# Tuning a minibinder against a TetR/AcrR family regulator

The target is a TetR/AcrR family transcriptional regulator from Coprobacillaceae. Its binding site is a mostly helical surface, and the binder is a 63-residue miniprotein.

Target sequence: MDQKTDKRVIKTKHAIYKAFVELLNEKDINQITITDVAKRANINRKTFYNYYSDINDVMEEIENLVVAAFIKNIGTVEFTNMADFLTEIFIKFTETVNHDLEFYGLLFKTNNRSFLIVKIVDILKKYVQQRIEETETLDQKRFKVAVDLCIPGIISVYMNWFTNSYDYSIEELSSLLTDFILNGIQKNWPGN

Starting binder sequence: MERLKKLIEYMYIVAFDVDPEDEEALEKFRNSEEFSELLEKAGGESEDDIVVIILFELTKRAR

Most of the site lies in two stretches of the target, Glu60 to Glu78 and Lys119 to Glu134. Hydrophobic residues such as Ala68, Ile71 and Ile123 sit there among charged ones such as Lys72, Lys126 and Arg131. The binder meets them mainly with its first and fourth helices. Every structure and binding effect described here is computed, and none is measured.

1. The first candidate mutates binder phenylalanine 56 to tryptophan. Phe56, on the fourth helix, rests against the target's Tyr127, Gln130, Arg131 and Glu134. The variant is predicted to bind the target less avidly than the starting design. It cannot be placed on the target with confidence, so its contacts are unknown, but the larger ring may not fit the space. Phe56 stays.

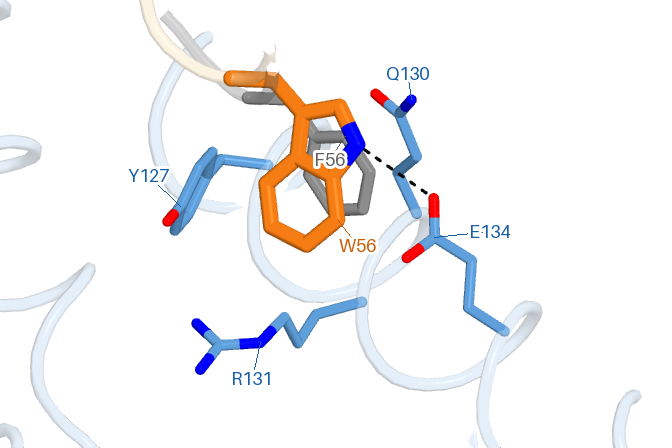
Phenylalanine 56 to tryptophan, with the old side chain in gray, the new one in orange, and target Tyr127, Gln130, Arg131 and Glu134 in blue. Only one of the repeated predictions is pictured each time, with dashes for its possible hydrogen bonds; some don't hold up in repeat predictions, and the text doesn't count them.

2. On the same helix, valine 51 changes to isoleucine. The valine only grazes target Asn64, Val67 and Ile123. Introduced into the binder, this mutation improves the predicted affinity. Ile51 settles against target Ile123, suggesting that one extra carbon closes a small gap between hydrophobic side chains. This candidate becomes the best design so far.

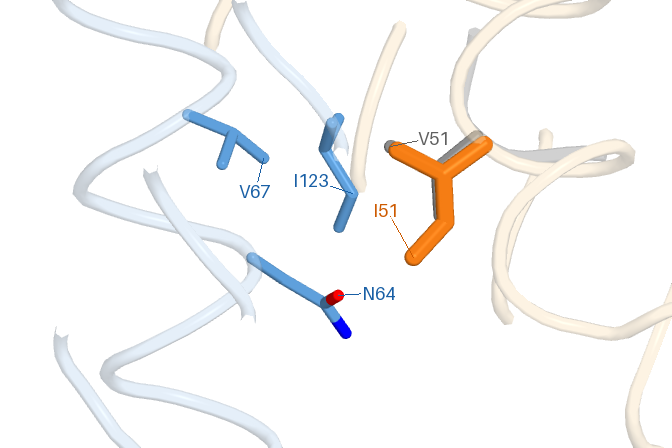
Valine 51 to isoleucine, beside target Asn64, Val67 and Ile123.

3. This candidate changes tyrosine 10 to tryptophan on the binder's first helix, where the tyrosine lies against target Glu61 and Asn64. The short version: worse predicted binding than the best design so far. No reliable bound arrangement emerges. Tryptophan is bulkier and lacks the hydroxyl, and either difference could count against it on this polar patch. Tyr10 is kept.

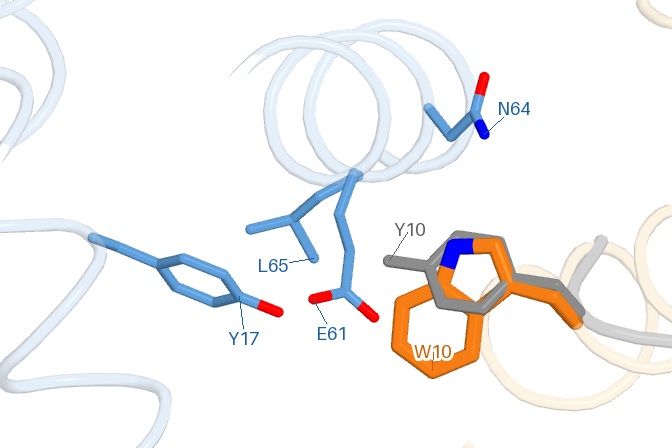
Tyrosine 10 to tryptophan, with target Tyr17, Glu61, Asn64 and Leu65.

4. Near the end of the fourth helix, alanine 62 becomes leucine. The alanine makes no consistent contact with the target. The leucine variant is predicted to bind more avidly than the best design so far. Leu62 reaches target Lys72 and Thr76, probably covering the lysine's carbon chain and the threonine's methyl group, nonpolar surfaces too distant for alanine. The mutation is carried forward alongside Ile51.

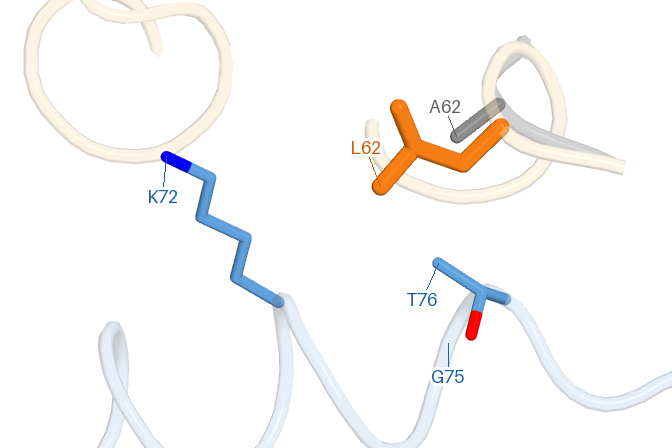
Alanine 62 to leucine, near target Lys72, Gly75 and Thr76.

5. Next comes glutamate 2 to serine, at the start of the first helix, where the glutamate has no lasting contact with the target. With this mutation in the binder, predicted affinity is conserved. Serine does not engage the target either, which fits a position outside the interface. The mutation is not kept.

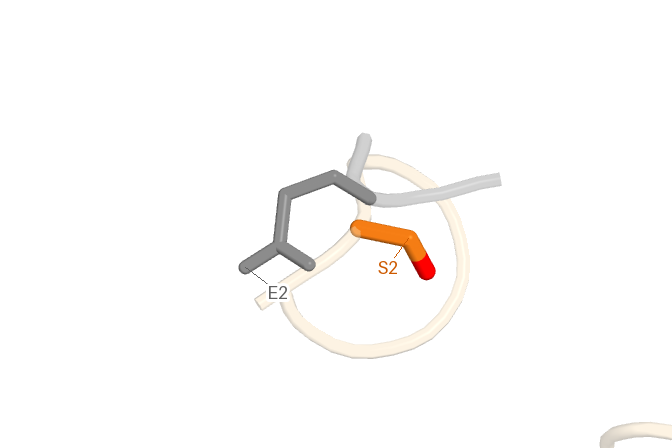
Glutamate 2 to serine, with no target residue close enough to draw.

6. Glutamate 47 to tyrosine replaces a fourth-helix residue whose negative charge sits near that of target Glu60. In short, predicted binding is about the same. Tyr47 lies against target Glu60 and Lys119 and hydrogen bonds to Asn64. Elsewhere, binder Arg63 gains a contact with target Thr76, while binder Val52 loses its contact with target Ile123. Gains and losses may cancel, though the contacts alone do not explain the tie. Glu47 stays.

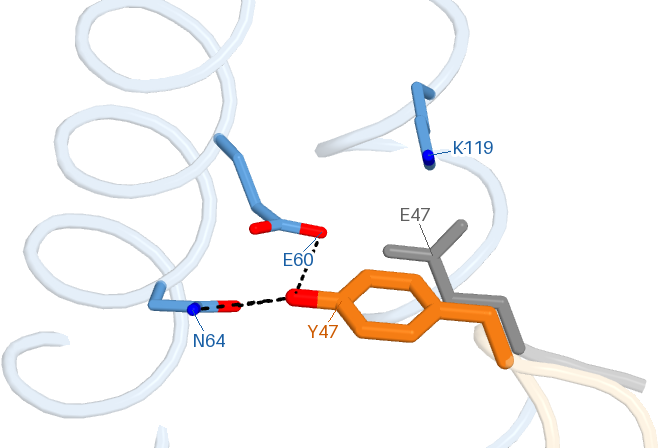
Glutamate 47 to tyrosine, with target Glu60, Asn64 and Lys119.

7. Back on the first helix, arginine 3 changes to alanine. In the best design so far, this arginine forms a salt bridge with target Glu60. The alanine variant is expected to bind less avidly. Ala3 has no steady hold on the target, and the missing charge pair is the likely cause. Arg3 is retained.

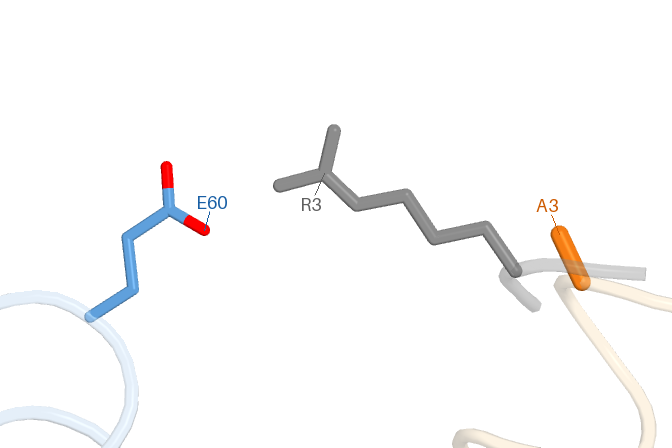
Arginine 3 to alanine, shown with target Glu60.

8. At the binder's C-terminus, just past the fourth helix, arginine 63 becomes lysine. The arginine forms a salt bridge with target Glu134 and leans on Glu78 and the similarly charged Arg131. Introduced into the binder, lysine severely compromises the predicted affinity. There is no dependable model of this complex to inspect. Since lysine is also positive, arginine's longer reach or its flat, hydrogen-bonding guanidinium group may be what matters. The mutation is dropped.

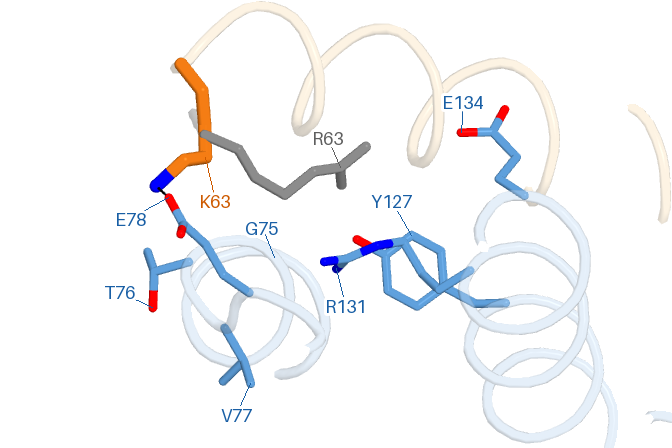
Arginine 63 to lysine, among target residues including Gly75, Glu78, Arg131 and Glu134.

9. This candidate mutates alanine 15 to isoleucine on the first helix, where the alanine just brushes target Lys72. The short version: much better predicted binding. Ile15 packs against that lysine, which binder Asp17 and Leu62 also engage. Meanwhile, binder Arg63 gains a hydrogen bond to the backbone of target Gly75 and a contact with Thr76. The larger side chain plausibly fills space beside the lysine and helps the binder's tail settle. Ile15 joins Ile51 and Leu62 in the best design so far.

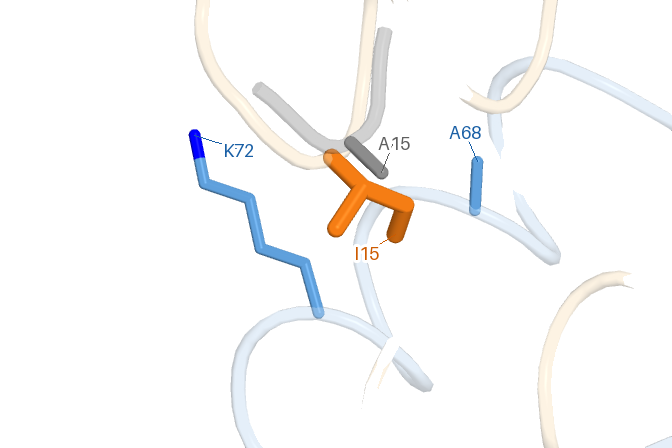
Alanine 15 to isoleucine, beside target Ala68 and Lys72.

10. Now arginine 63 changes to alanine. At this stage the arginine touches target Thr76, Glu78 and Arg131, hydrogen bonds to the Gly75 backbone and pairs with Glu134. The variant is expected to bind far less avidly than the best design so far. Ala63 merely skims target Gly75, Glu78 and Arg131. Binder Thr59 also loses touch with target Gly75, although binder Leu55 picks up target Ala68. Any relief of repulsion from Arg131 appears too small to repay the lost interactions, and Arg63 stays.

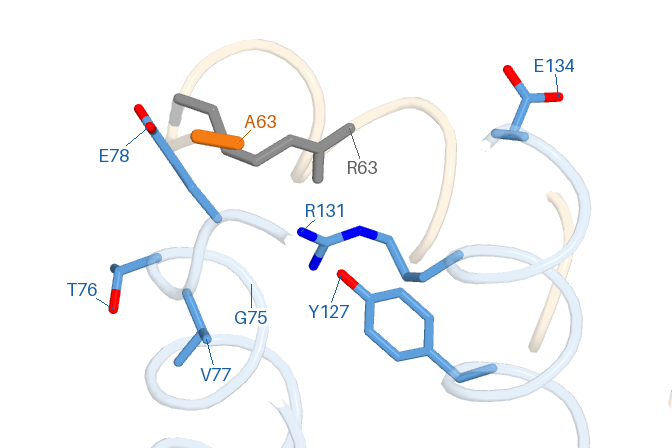
Arginine 63 to alanine, with target residues including Gly75, Thr76, Glu78, Arg131 and Glu134.

11. Glutamate 47 to aspartate shortens the binder side chain near target Glu60 while keeping its negative charge. The resulting affinity is predicted to be about the same. Asp47 makes no consistent target contact. Both aspartate and tyrosine remove the close approach of like charges without a clear benefit, so that repulsion probably costs little. The best design so far is unchanged.

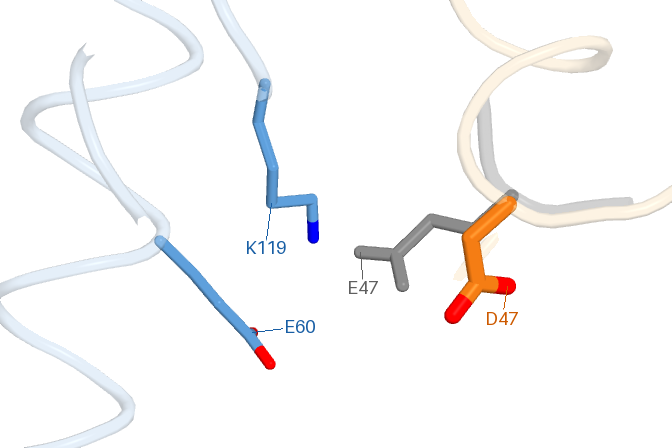
Glutamate 47 to aspartate, near target Glu60 and Lys119.

12. Binder leucine 62, which rests on target Lys72 and Thr76, is mutated to tryptophan. In brief, binding is predicted to be worse. Trp62 keeps both contacts and adds target Gly75, but its neighbor Arg63 loses the hydrogen bond to that glycine's backbone, along with its packing against target Thr76 and Glu78. The large ring seems to crowd the arginine out of position. Leu62 is kept.

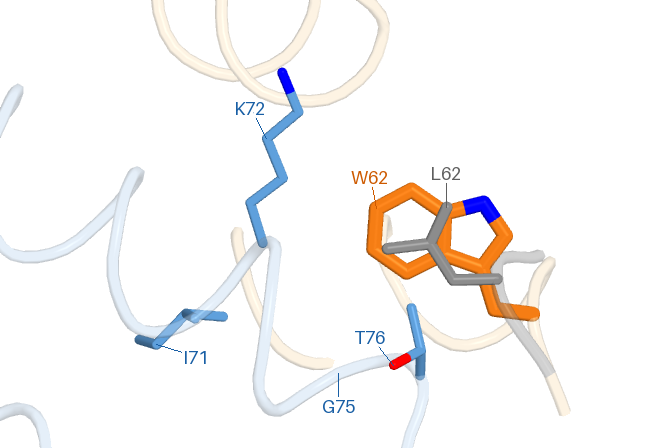
Leucine 62 to tryptophan, with target Ile71, Lys72, Gly75 and Thr76.

13. On the first helix, methionine 11 becomes asparagine. The methionine sits against target Asn64. This variant is expected to bind much less avidly than the best design so far. Its position on the target is uncertain, so any explanation is tentative. Asparagine is shorter, more polar and less suited to a helix, and could undermine both the packing and the helix itself. Met11 remains.

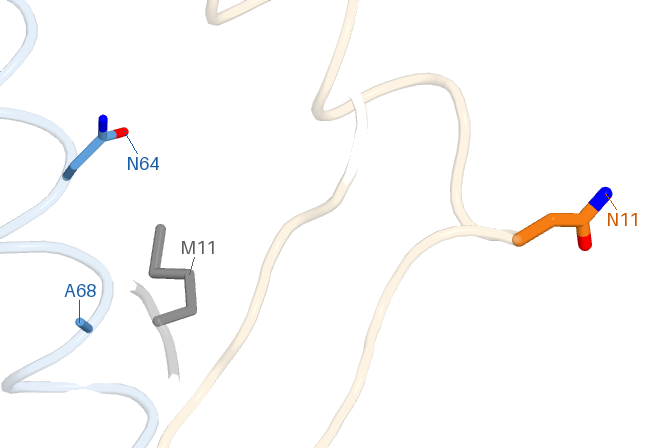
Methionine 11 to asparagine, with the variant overlaid on the earlier design's pose beside target Asn64 and Ala68.

14. This candidate changes arginine 63 to tyrosine, replacing the binder residue that spans target Gly75, Thr76, Glu78, Arg131 and Glu134. With tyrosine in place, the computed affinity is heavily compromised. Tyr63 contacts only target Arg131, with neither the salt bridge nor the backbone hydrogen bond. Taken with lysine and alanine, this suggests that the position needs arginine's combination of charge, reach and hydrogen-bond donors. The mutation is set aside.

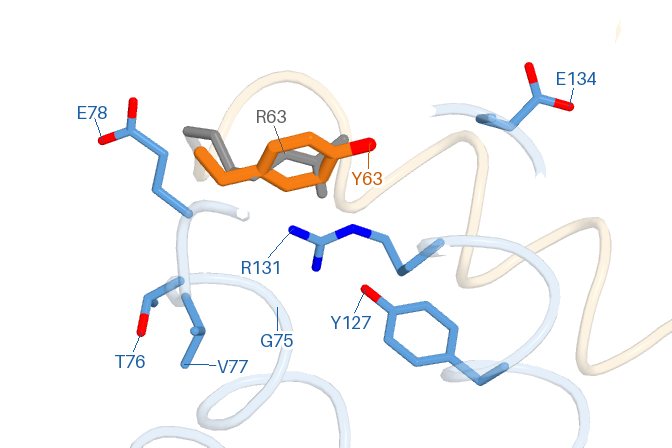
Arginine 63 to tyrosine, among target residues including Gly75, Thr76, Glu78, Arg131 and Glu134.

15. On the fourth helix, lysine 60 changes to valine. The lysine forms a salt bridge with target Glu134 in the starting design, but only grazes it in the best design so far. The short version: worse predicted binding. Val60 makes no lasting target contact, and binder Arg63 loses its hydrogen bond to target Gly75. That loss may contribute, as may the missing charge near Glu134 and valine's weaker preference for helices. Lys60 stays.

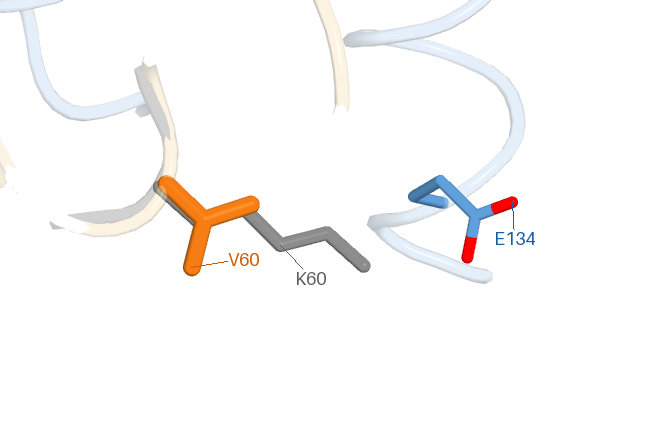
Lysine 60 to valine, shown with target Glu134.

The best design overall is candidate 9, which combines valine 51 to isoleucine, alanine 62 to leucine and alanine 15 to isoleucine. It is predicted to bind far better than the starting design, and its interface is modelled with confidence.

Final binder sequence: MERLKKLIEYMYIVIFDVDPEDEEALEKFRNSEEFSELLEKAGGESEDDIIVIILFELTKRLR

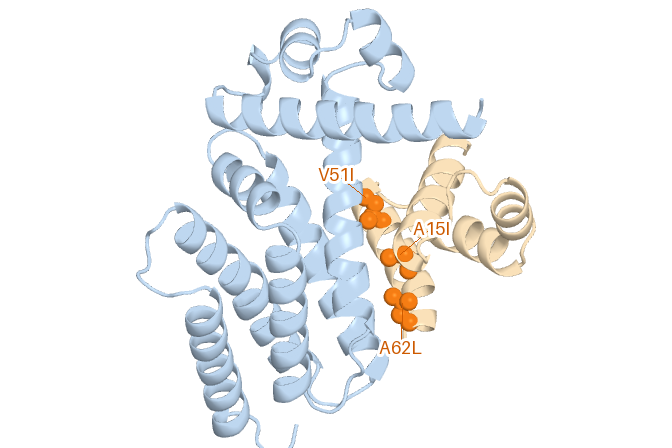
The whole final complex, with the target in pale blue, the binder in pale orange and the side chains that differ from the start as orange spheres.

Against this target, the predictions favor a fourth helix with a closely fitted, largely hydrophobic face. Binder Ile51 and Val52 cover target Ile123, binder Leu55 and Thr59 cover target Ile71, and binder Phe56 rests on target Tyr127 and its neighbors. From the first helix, Tyr10 and Met11 meet target Asn64, and Val14 meets target Ala68. Medium-sized aliphatic side chains are favored over alanine at binder positions 15 and 62, where they reach target Lys72.

Among the polar positions, the strongest predicted preference is for arginine at binder position 63, linking the target's Gly75 backbone with Glu134. Binder Arg3 and Lys60 are also favored over the nonpolar replacements tried, although neither makes a firm contact in the final model. Binder Asp17, Asp48 and Asp49 pair with target Lys72, Lys119 and Lys126 respectively, but no candidate tests their contribution. Binder positions 2 and 47 tolerate the mutations tried. The predictions argue against tryptophan at positions 10, 56 and 62, asparagine at position 11, and changes that replace Arg63 or loosen its hold on the target.